Interviewer: What is the target?

Designer: An IclR-ED domain-containing protein from Actinomycetes, possibly just one domain of it.

Interviewer: And the site? These are the sequences, each numbered consecutively, without antibody numbering.

Target: MPAHCTSTGKALLAMLTDDELHLLYPDERLIQLTPHSLGTRTELLDAVRTIRSRGFASSKEENEEGVASLAVALASTRSPRLAVNASLPLSRMSSATEQDILTRLVAAAEEIDHLLL

Starting nanobody: QVQLQESGGGLVQAGGSLRLSCAASGRTSSLIPMGWFRKAPGKEREFVAAIVFNPPKTYYADSVKGRFAFSRDNAKNTVYLQMNSLKPEDTAVYYCVAIDELYLGLGAEALSSYWGQGTQVTVSS

A model of the two together, with the target as the first chain:
Amino acid sequence: MPAHCTSTGKALLAMLTDDELHLLYPDERLIQLTPHSLGTRTELLDAVRTIRSRGFASSKEENEEGVASLAVALASTRSPRLAVNASLPLSRMSSATEQDILTRLVAAAEEIDHLLL
Amino acid sequence: QVQLQESGGGLVQAGGSLRLSCAASGRTSSLIPMGWFRKAPGKEREFVAAIVFNPPKTYYADSVKGRFAFSRDNAKNTVYLQMNSLKPEDTAVYYCVAIDELYLGLGAEALSSYWGQGTQVTVSS
Repeated sequence: MPAHCTSTGKALLAMLTDDELHLLYPDERLIQLTPHSLGTRTELLDAVRTIRSRGFASSKEENEEGVASLAVALASTRSPRLAVNASLPLSRMSSATEQDILTRLVAAAEEIDHLLL
Repeated sequence: QVQLQESGGGLVQAGGSLRLSCAASGRTSSLIPMGWFRKAPGKEREFVAAIVFNPPKTYYADSVKGRFAFSRDNAKNTVYLQMNSLKPEDTAVYYCVAIDELYLGLGAEALSSYWGQGTQVTVSS
């Protein structure tokens, strides 16, 4: 599964420097699994900047039509960096459900971070 | 844990050639994206070359295309940068980079990035 097509992959890509992203995506055009997948490195960089700013990644049908997902990276900067996600049918993703899932993902990420210390 | 060790730098006259090596320790047999960056005094770090695997392809910065060749020895877990027709503008510290992303299953993924310590290349006129 290409990392730029998943919420978990994008959450991890947002932790890389722009130089490291250039190494992984040296071509402007990207493979798309669906019409909703990011299609260019420019689009990926914009998405990464949003993820860096808001603290989570999302995917709506980017790897499979009808599927939505959310992901967060663990706060630990130790290598390897880790990310976790939750997926559900797009038809079930309301604003309230999104916020509830994000709260649960953040709590899970903090728990895992603590256990790995 | 992967460690990257560059070698093969040195002093060379303009027009000459050097071959940089980057050996990865702690890896078994997986192929991961790898590349080279360089940092010259007073300039920003810049991309030189990369090998990626989806699809498998090698890429070069415009400033080195046709003069540099990136290759990989899968058996030795080593990548090389053959640098021909060197110019004073190629003077820099060259860094090897590797990025490893693993799908762990069950809604989790891991990502590591590794940078070597760098090897100096100096091209005299």

Designer: The site spans a helical face, including L12, L16 and D19 to L24, a strand from R81 to N85, and nearby loops. The nanobody's framework, CDR1 and CDR2 meet the helical face and the following loop, while CDR3 also pairs with the strand. All structures and effects here are computed, with no experimental confirmation.

Interviewer: Any binding penalty from I to A at position 99 with A to T at position 108, both in CDR3?

Designer: Yes, a large predicted penalty, and no reliable pose. I99 rests on target E20 and L24, while A108 only grazes the target. Lost nonpolar bulk may matter, but the mutations aren't separated.

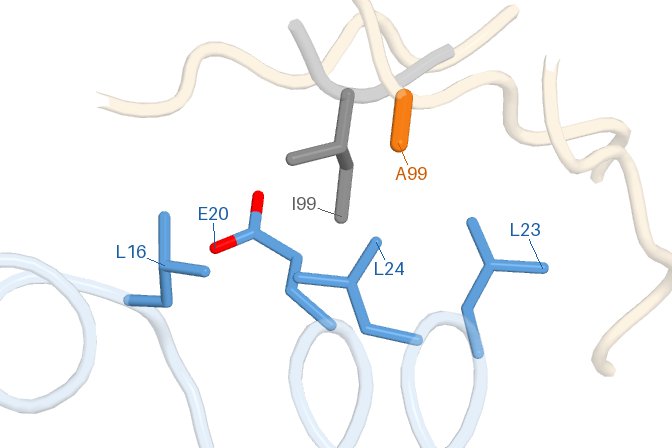
I to A at position 99 appears near target E20 and L24, with the old side chain gray, the new orange and the target blue. Here and below, any dashes link polar atoms that lie close in one sampled model; only those that persist from model to model count as bonds in the text.

Interviewer: How does G to F at position 107 with S to F at position 112 compare with the parent sequence, our best so far?

Designer: It is predicted to fall short. F107 adds a backbone hydrogen bond to target N85, but F112, lacking a hydroxyl, loses the bond to target S79. Binder E109 also loses its bond to target G9.

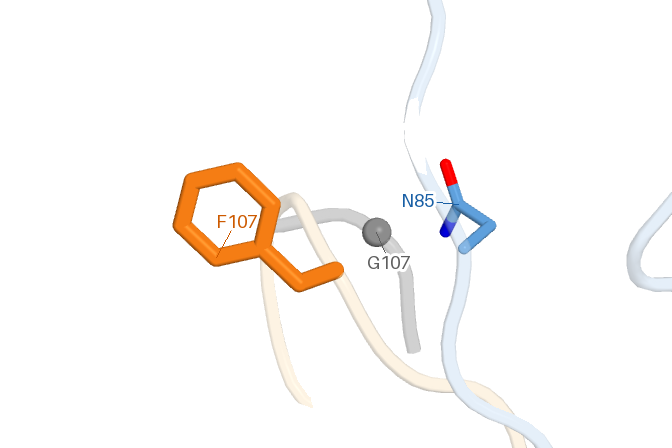
G to F at position 107 is shown beside target N85.

Interviewer: How would you describe the impact of L to I at position 111?

Designer: Positive, the prediction says, so this becomes the parent sequence. I111 keeps the packing on target L12 and L16 and the backbone bond to R81. Binder I99 now reaches L16, though E109 loses its G9 bond. Isoleucine may fit these leucines better, and its branching suits a strand.

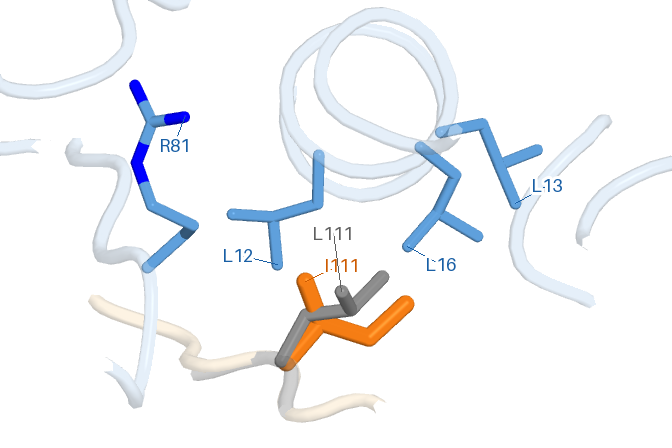
L to I at position 111 sits among target L12, L13, L16 and R81.

Interviewer: Gain, loss or no change from N to W at position 54, in CDR2, with E to Y at position 109?

Designer: A predicted loss. W54 finds no lasting contact. Y109 spreads across target M1, A3, T6, T8 and G9, but the backbone bonds from binder 109 to target A83 and from 107 to N85 disappear. The ring may disrupt the strand pairing.

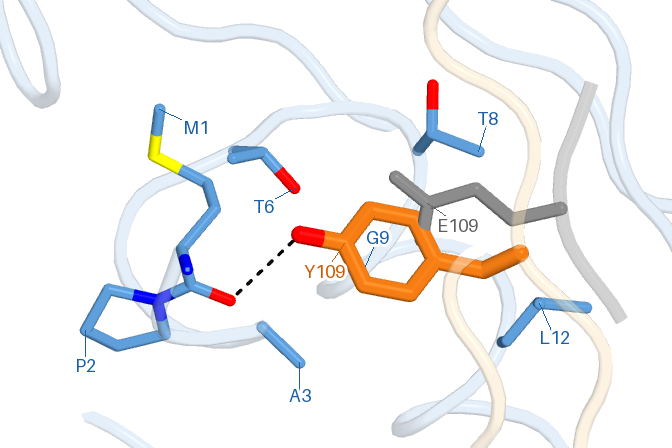
E to Y at position 109 is drawn with target M1, A3, T6, T8 and G9.

Interviewer: Does N to L at position 54 with S to H at position 113 weaken the interaction?

Designer: Yes, greatly, as modelled. L54 gains packing on target P2, and H113 still bonds to target E20 while reaching L16. These contacts don't explain the drop.

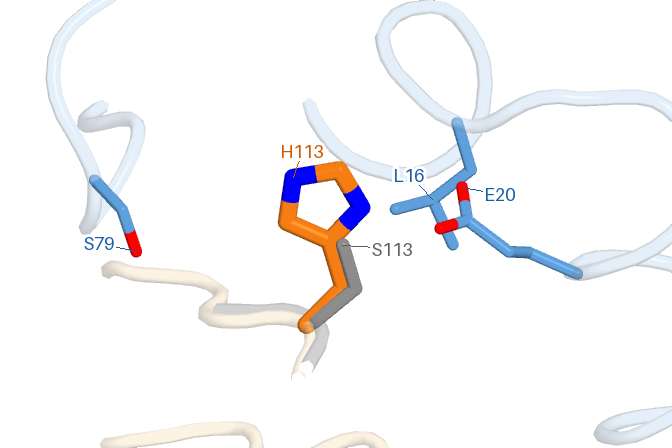
S to H at position 113 lies near target L16, E20 and S79.

Interviewer: Any penalty from G to R at position 107 with E to A at position 109?

Designer: None; it's a predicted bonus, and both carry forward. R107 adds a backbone bond to target N85, while A109 keeps the backbone pairing with A83. F107 makes that extra bond too, so it can't be the whole explanation. Removing a charge beside target T8 may help, but neither mutation is isolated.

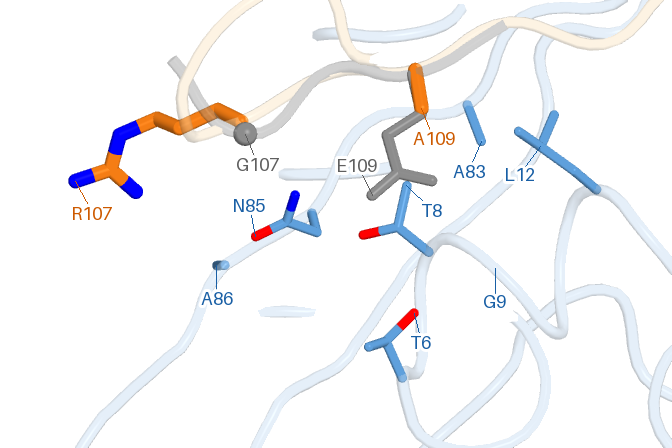
E to A at position 109 and G to R at position 107 appear with target T8, A83 and N85.

Interviewer: How does P to A at position 33, in CDR1, compare in affinity?

Designer: It is expected to fall below the parent sequence. Proline's ring packs on target L24, which alanine only brushes. Binder I32 picks up that contact, apparently without replacing proline's fit or rigidity.

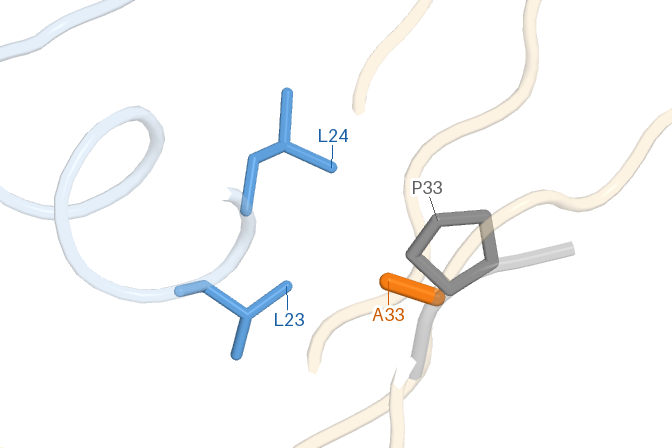
P to A at position 33 faces target L23 and L24.

Interviewer: What is the impact of V to Y at position 97, at the base of CDR3?

Designer: Strongly negative in the prediction. Tyrosine keeps valine's contact with target L23 and adds E20, but binder F47 loses its packing on target H22, and S113 on E20. The ring probably crowds the interface.

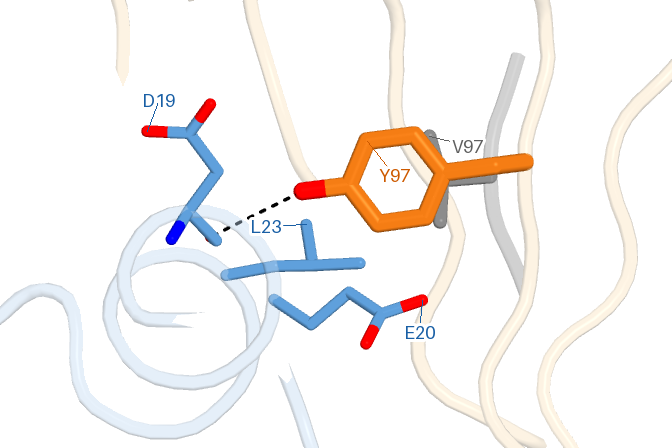
V to Y at position 97 is shown with target D19, E20 and L23.

Interviewer: Gain, loss or no change from P to G at position 33?

Designer: A large predicted loss. Glycine hardly reaches target L24, and binder V52 shifts from target P26 to L24. Proline, alanine, glycine: the decline plausibly follows shrinking surface and growing flexibility.

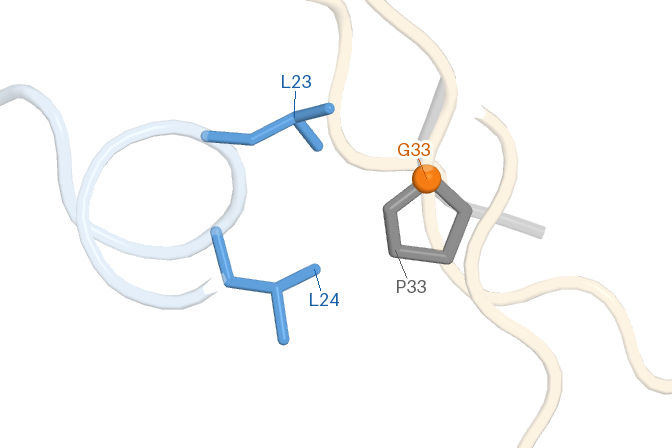
P to G at position 33 is drawn beside target L23 and L24.

Interviewer: Does Y to F at position 59, in CDR2, weaken the interaction?

Designer: No, it is essentially unaffected in the model, and the parent sequence stays. Both rings lie against target P26 and D27, so the hydroxyl seems dispensable.

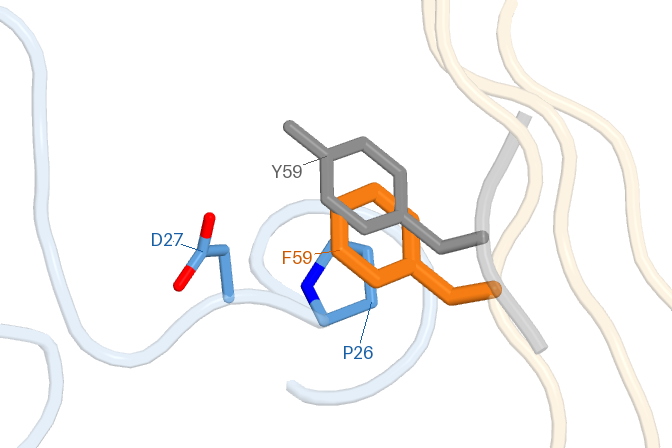
Y to F at position 59 lies beside target P26 and D27.

Interviewer: Any penalty from P to A at position 33 with Y to F at position 103, in CDR3?

Designer: Yes, a heavy computed penalty. A33 again loosens the contact with target L24, and F103 loses tyrosine's hydrogen bond to the target M1 backbone. The drop exceeds that of A33 alone, suggesting this hydroxyl matters.

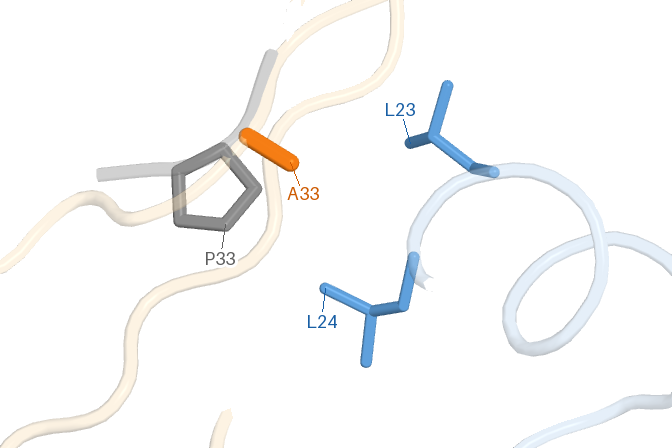
P to A at position 33 appears with target L23 and L24.

Interviewer: How does G to A at position 35, in CDR1, with A to L at position 108 compare?

Designer: Its predicted affinity falls far short. A35 now presses on target L23, but framework F37 loses that contact. L108 still only skims the target strand. Crowding at either position could be responsible.

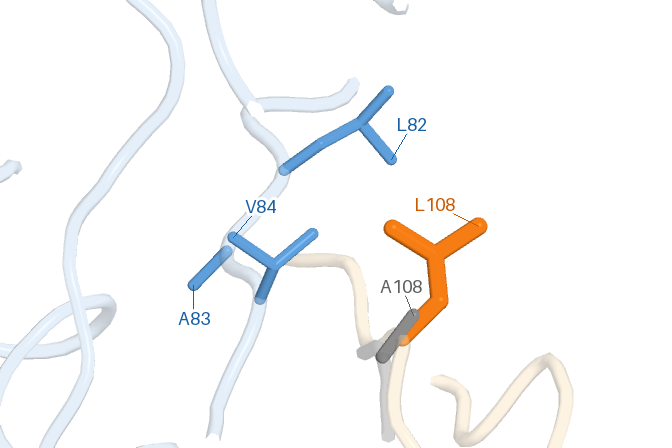
A to L at position 108 is shown near target L82, A83 and V84.

Interviewer: How would you describe the impact of I to Y at position 99?

Designer: Very negative, the model suggests, with no dependable pose. Isoleucine nestles against target L16, E20 and L24, a space probably too tight for tyrosine.

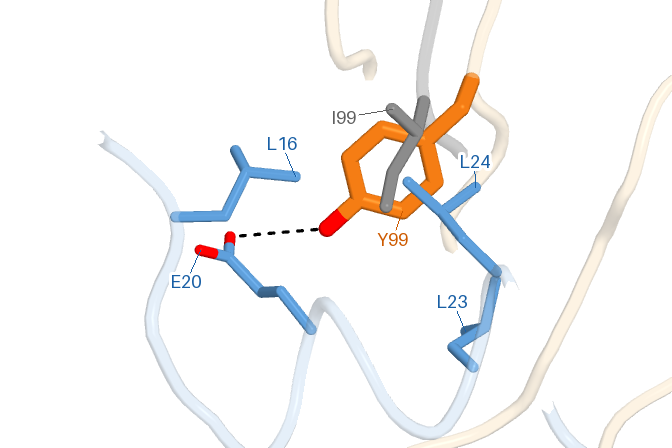
I to Y at position 99 is drawn among target L16, E20, L23 and L24.

Interviewer: Gain, loss or no change from P to I at position 55, in CDR2, with I to S at position 99?

Designer: A steep predicted loss, again without a trustworthy pose. Small, polar serine is unlikely to replace isoleucine against the target leucines. P55 makes no lasting contact, but may shape its loop, so it could share the blame.

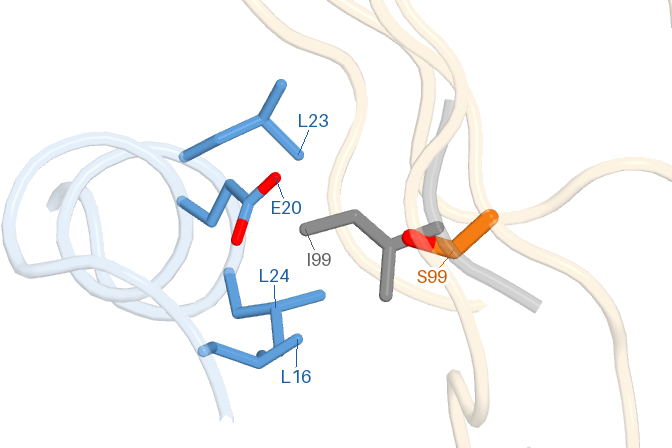
I to S at position 99, laid onto the parent sequence's pose, appears with target L16, E20, L23 and L24.

Interviewer: Does I to N at position 111 weaken the interaction?

Designer: Yes, sharply, in the prediction, and the pose moves. Packing on target L12 and L16 disappears, as does the backbone pairing with R81 and N85. A polar amide seems unable to anchor CDR3 on this greasy patch.

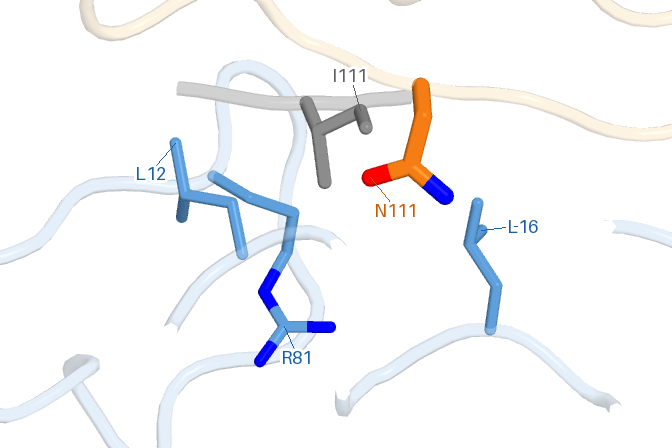
I to N at position 111 is shown with target L12, L16 and R81.

Interviewer: Any penalty from V to H at position 52, in CDR2, with E to F at position 101, in CDR3?

Designer: None; a gain is predicted, and both join the parent sequence. H52 keeps valine's contact with target P26, adds L24 and hydrogen bonds to the L23 backbone. Where glutamate only grazes target A3, F101 covers A3, G9 and L12, a nonpolar surface suited to a ring. Binder K57 also gains a salt bridge to target D27. Either mutation could contribute.

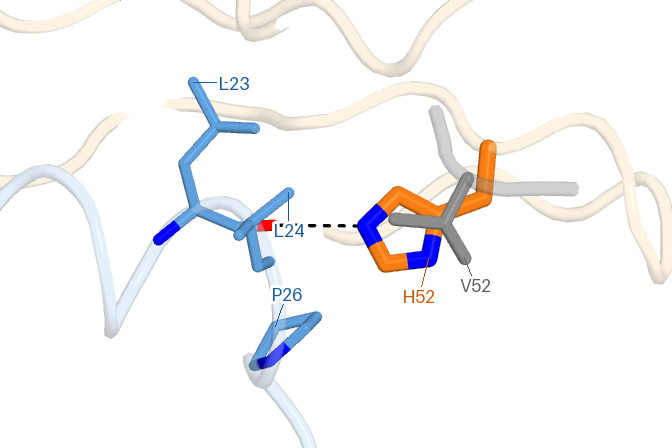
V to H at position 52 lies near target L23, L24 and P26.

Interviewer: How does I to V at position 99 with R to H at position 107 compare?

Designer: It closely matches the parent sequence in the prediction, and isn't kept. V99 retains target E20 and L24 and adds L23, while H107 preserves the backbone pairing with N85. A slightly smaller branched residue seems tolerated at 99.

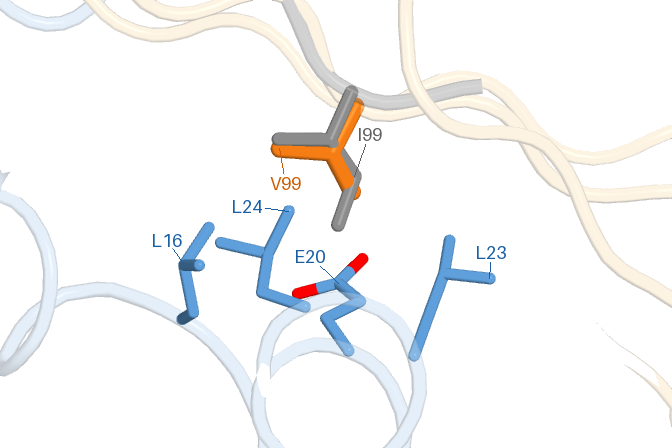
I to V at position 99 sits among target L16, E20, L23 and L24.

Interviewer: What is the impact of F to V at position 101?

Designer: Negative, as computed. Valine loses the packing on target A3, G9 and L12, and binder Y103 loses contacts with target P2 and T6. Being nonpolar seems insufficient without phenylalanine's reach.

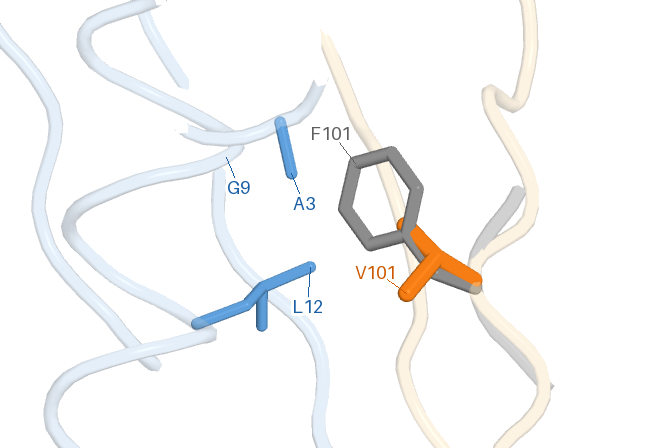
F to V at position 101 is drawn with target A3, G9 and L12.

Interviewer: Which candidate is best overall?

Designer: The one carrying V to H at position 52, E to F at position 101, G to R at position 107, E to A at position 109 and L to I at position 111. It is predicted to bind far better than the start, with a confidently modelled interface.

Final sequence: QVQLQESGGGLVQAGGSLRLSCAASGRTSSLIPMGWFRKAPGKEREFVAAIHFNPPKTYYADSVKGRFAFSRDNAKNTVYLQMNSLKPEDTAVYYCVAIDFLYLGLRAAAISSYWGQGTQVTVSS

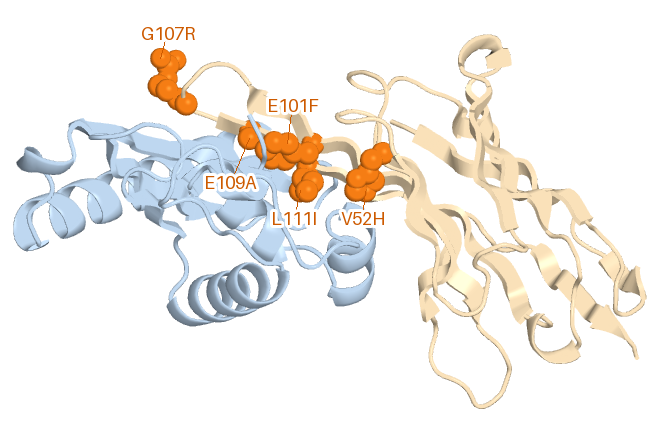
The whole complex shows the target in pale blue, the binder in pale orange and the changed side chains as orange spheres.

Interviewer: So what does this target want from a binder?

Designer: The predictions favor fitted nonpolar side chains against its helices: isoleucine at binder position 111 on target L12 and L16, isoleucine or valine at 99 and proline at 33 on L24, valine at 97 on L23, and phenylalanine at 101 over A3, G9 and L12. Either tyrosine or phenylalanine serves at 59.

They also favor keeping CDR3's backbone paired with target R81, A83 and N85, with arginine or histidine at 107 and a small residue at 109. Around this core, the best candidate has hydrogen bonds from H52, Y103, S112 and S113, and salt bridges from R45 and K57 to target D19 and D27.

The models argue against tyrosine at 97 or 99, a polar residue at 111, shrinking 33 or 101, and dropping the hydroxyl at 103. Tiny residues at 99 and added bulk at 35, 54, 108, 109, 112 or 113 also look risky, though that evidence comes only from paired mutations.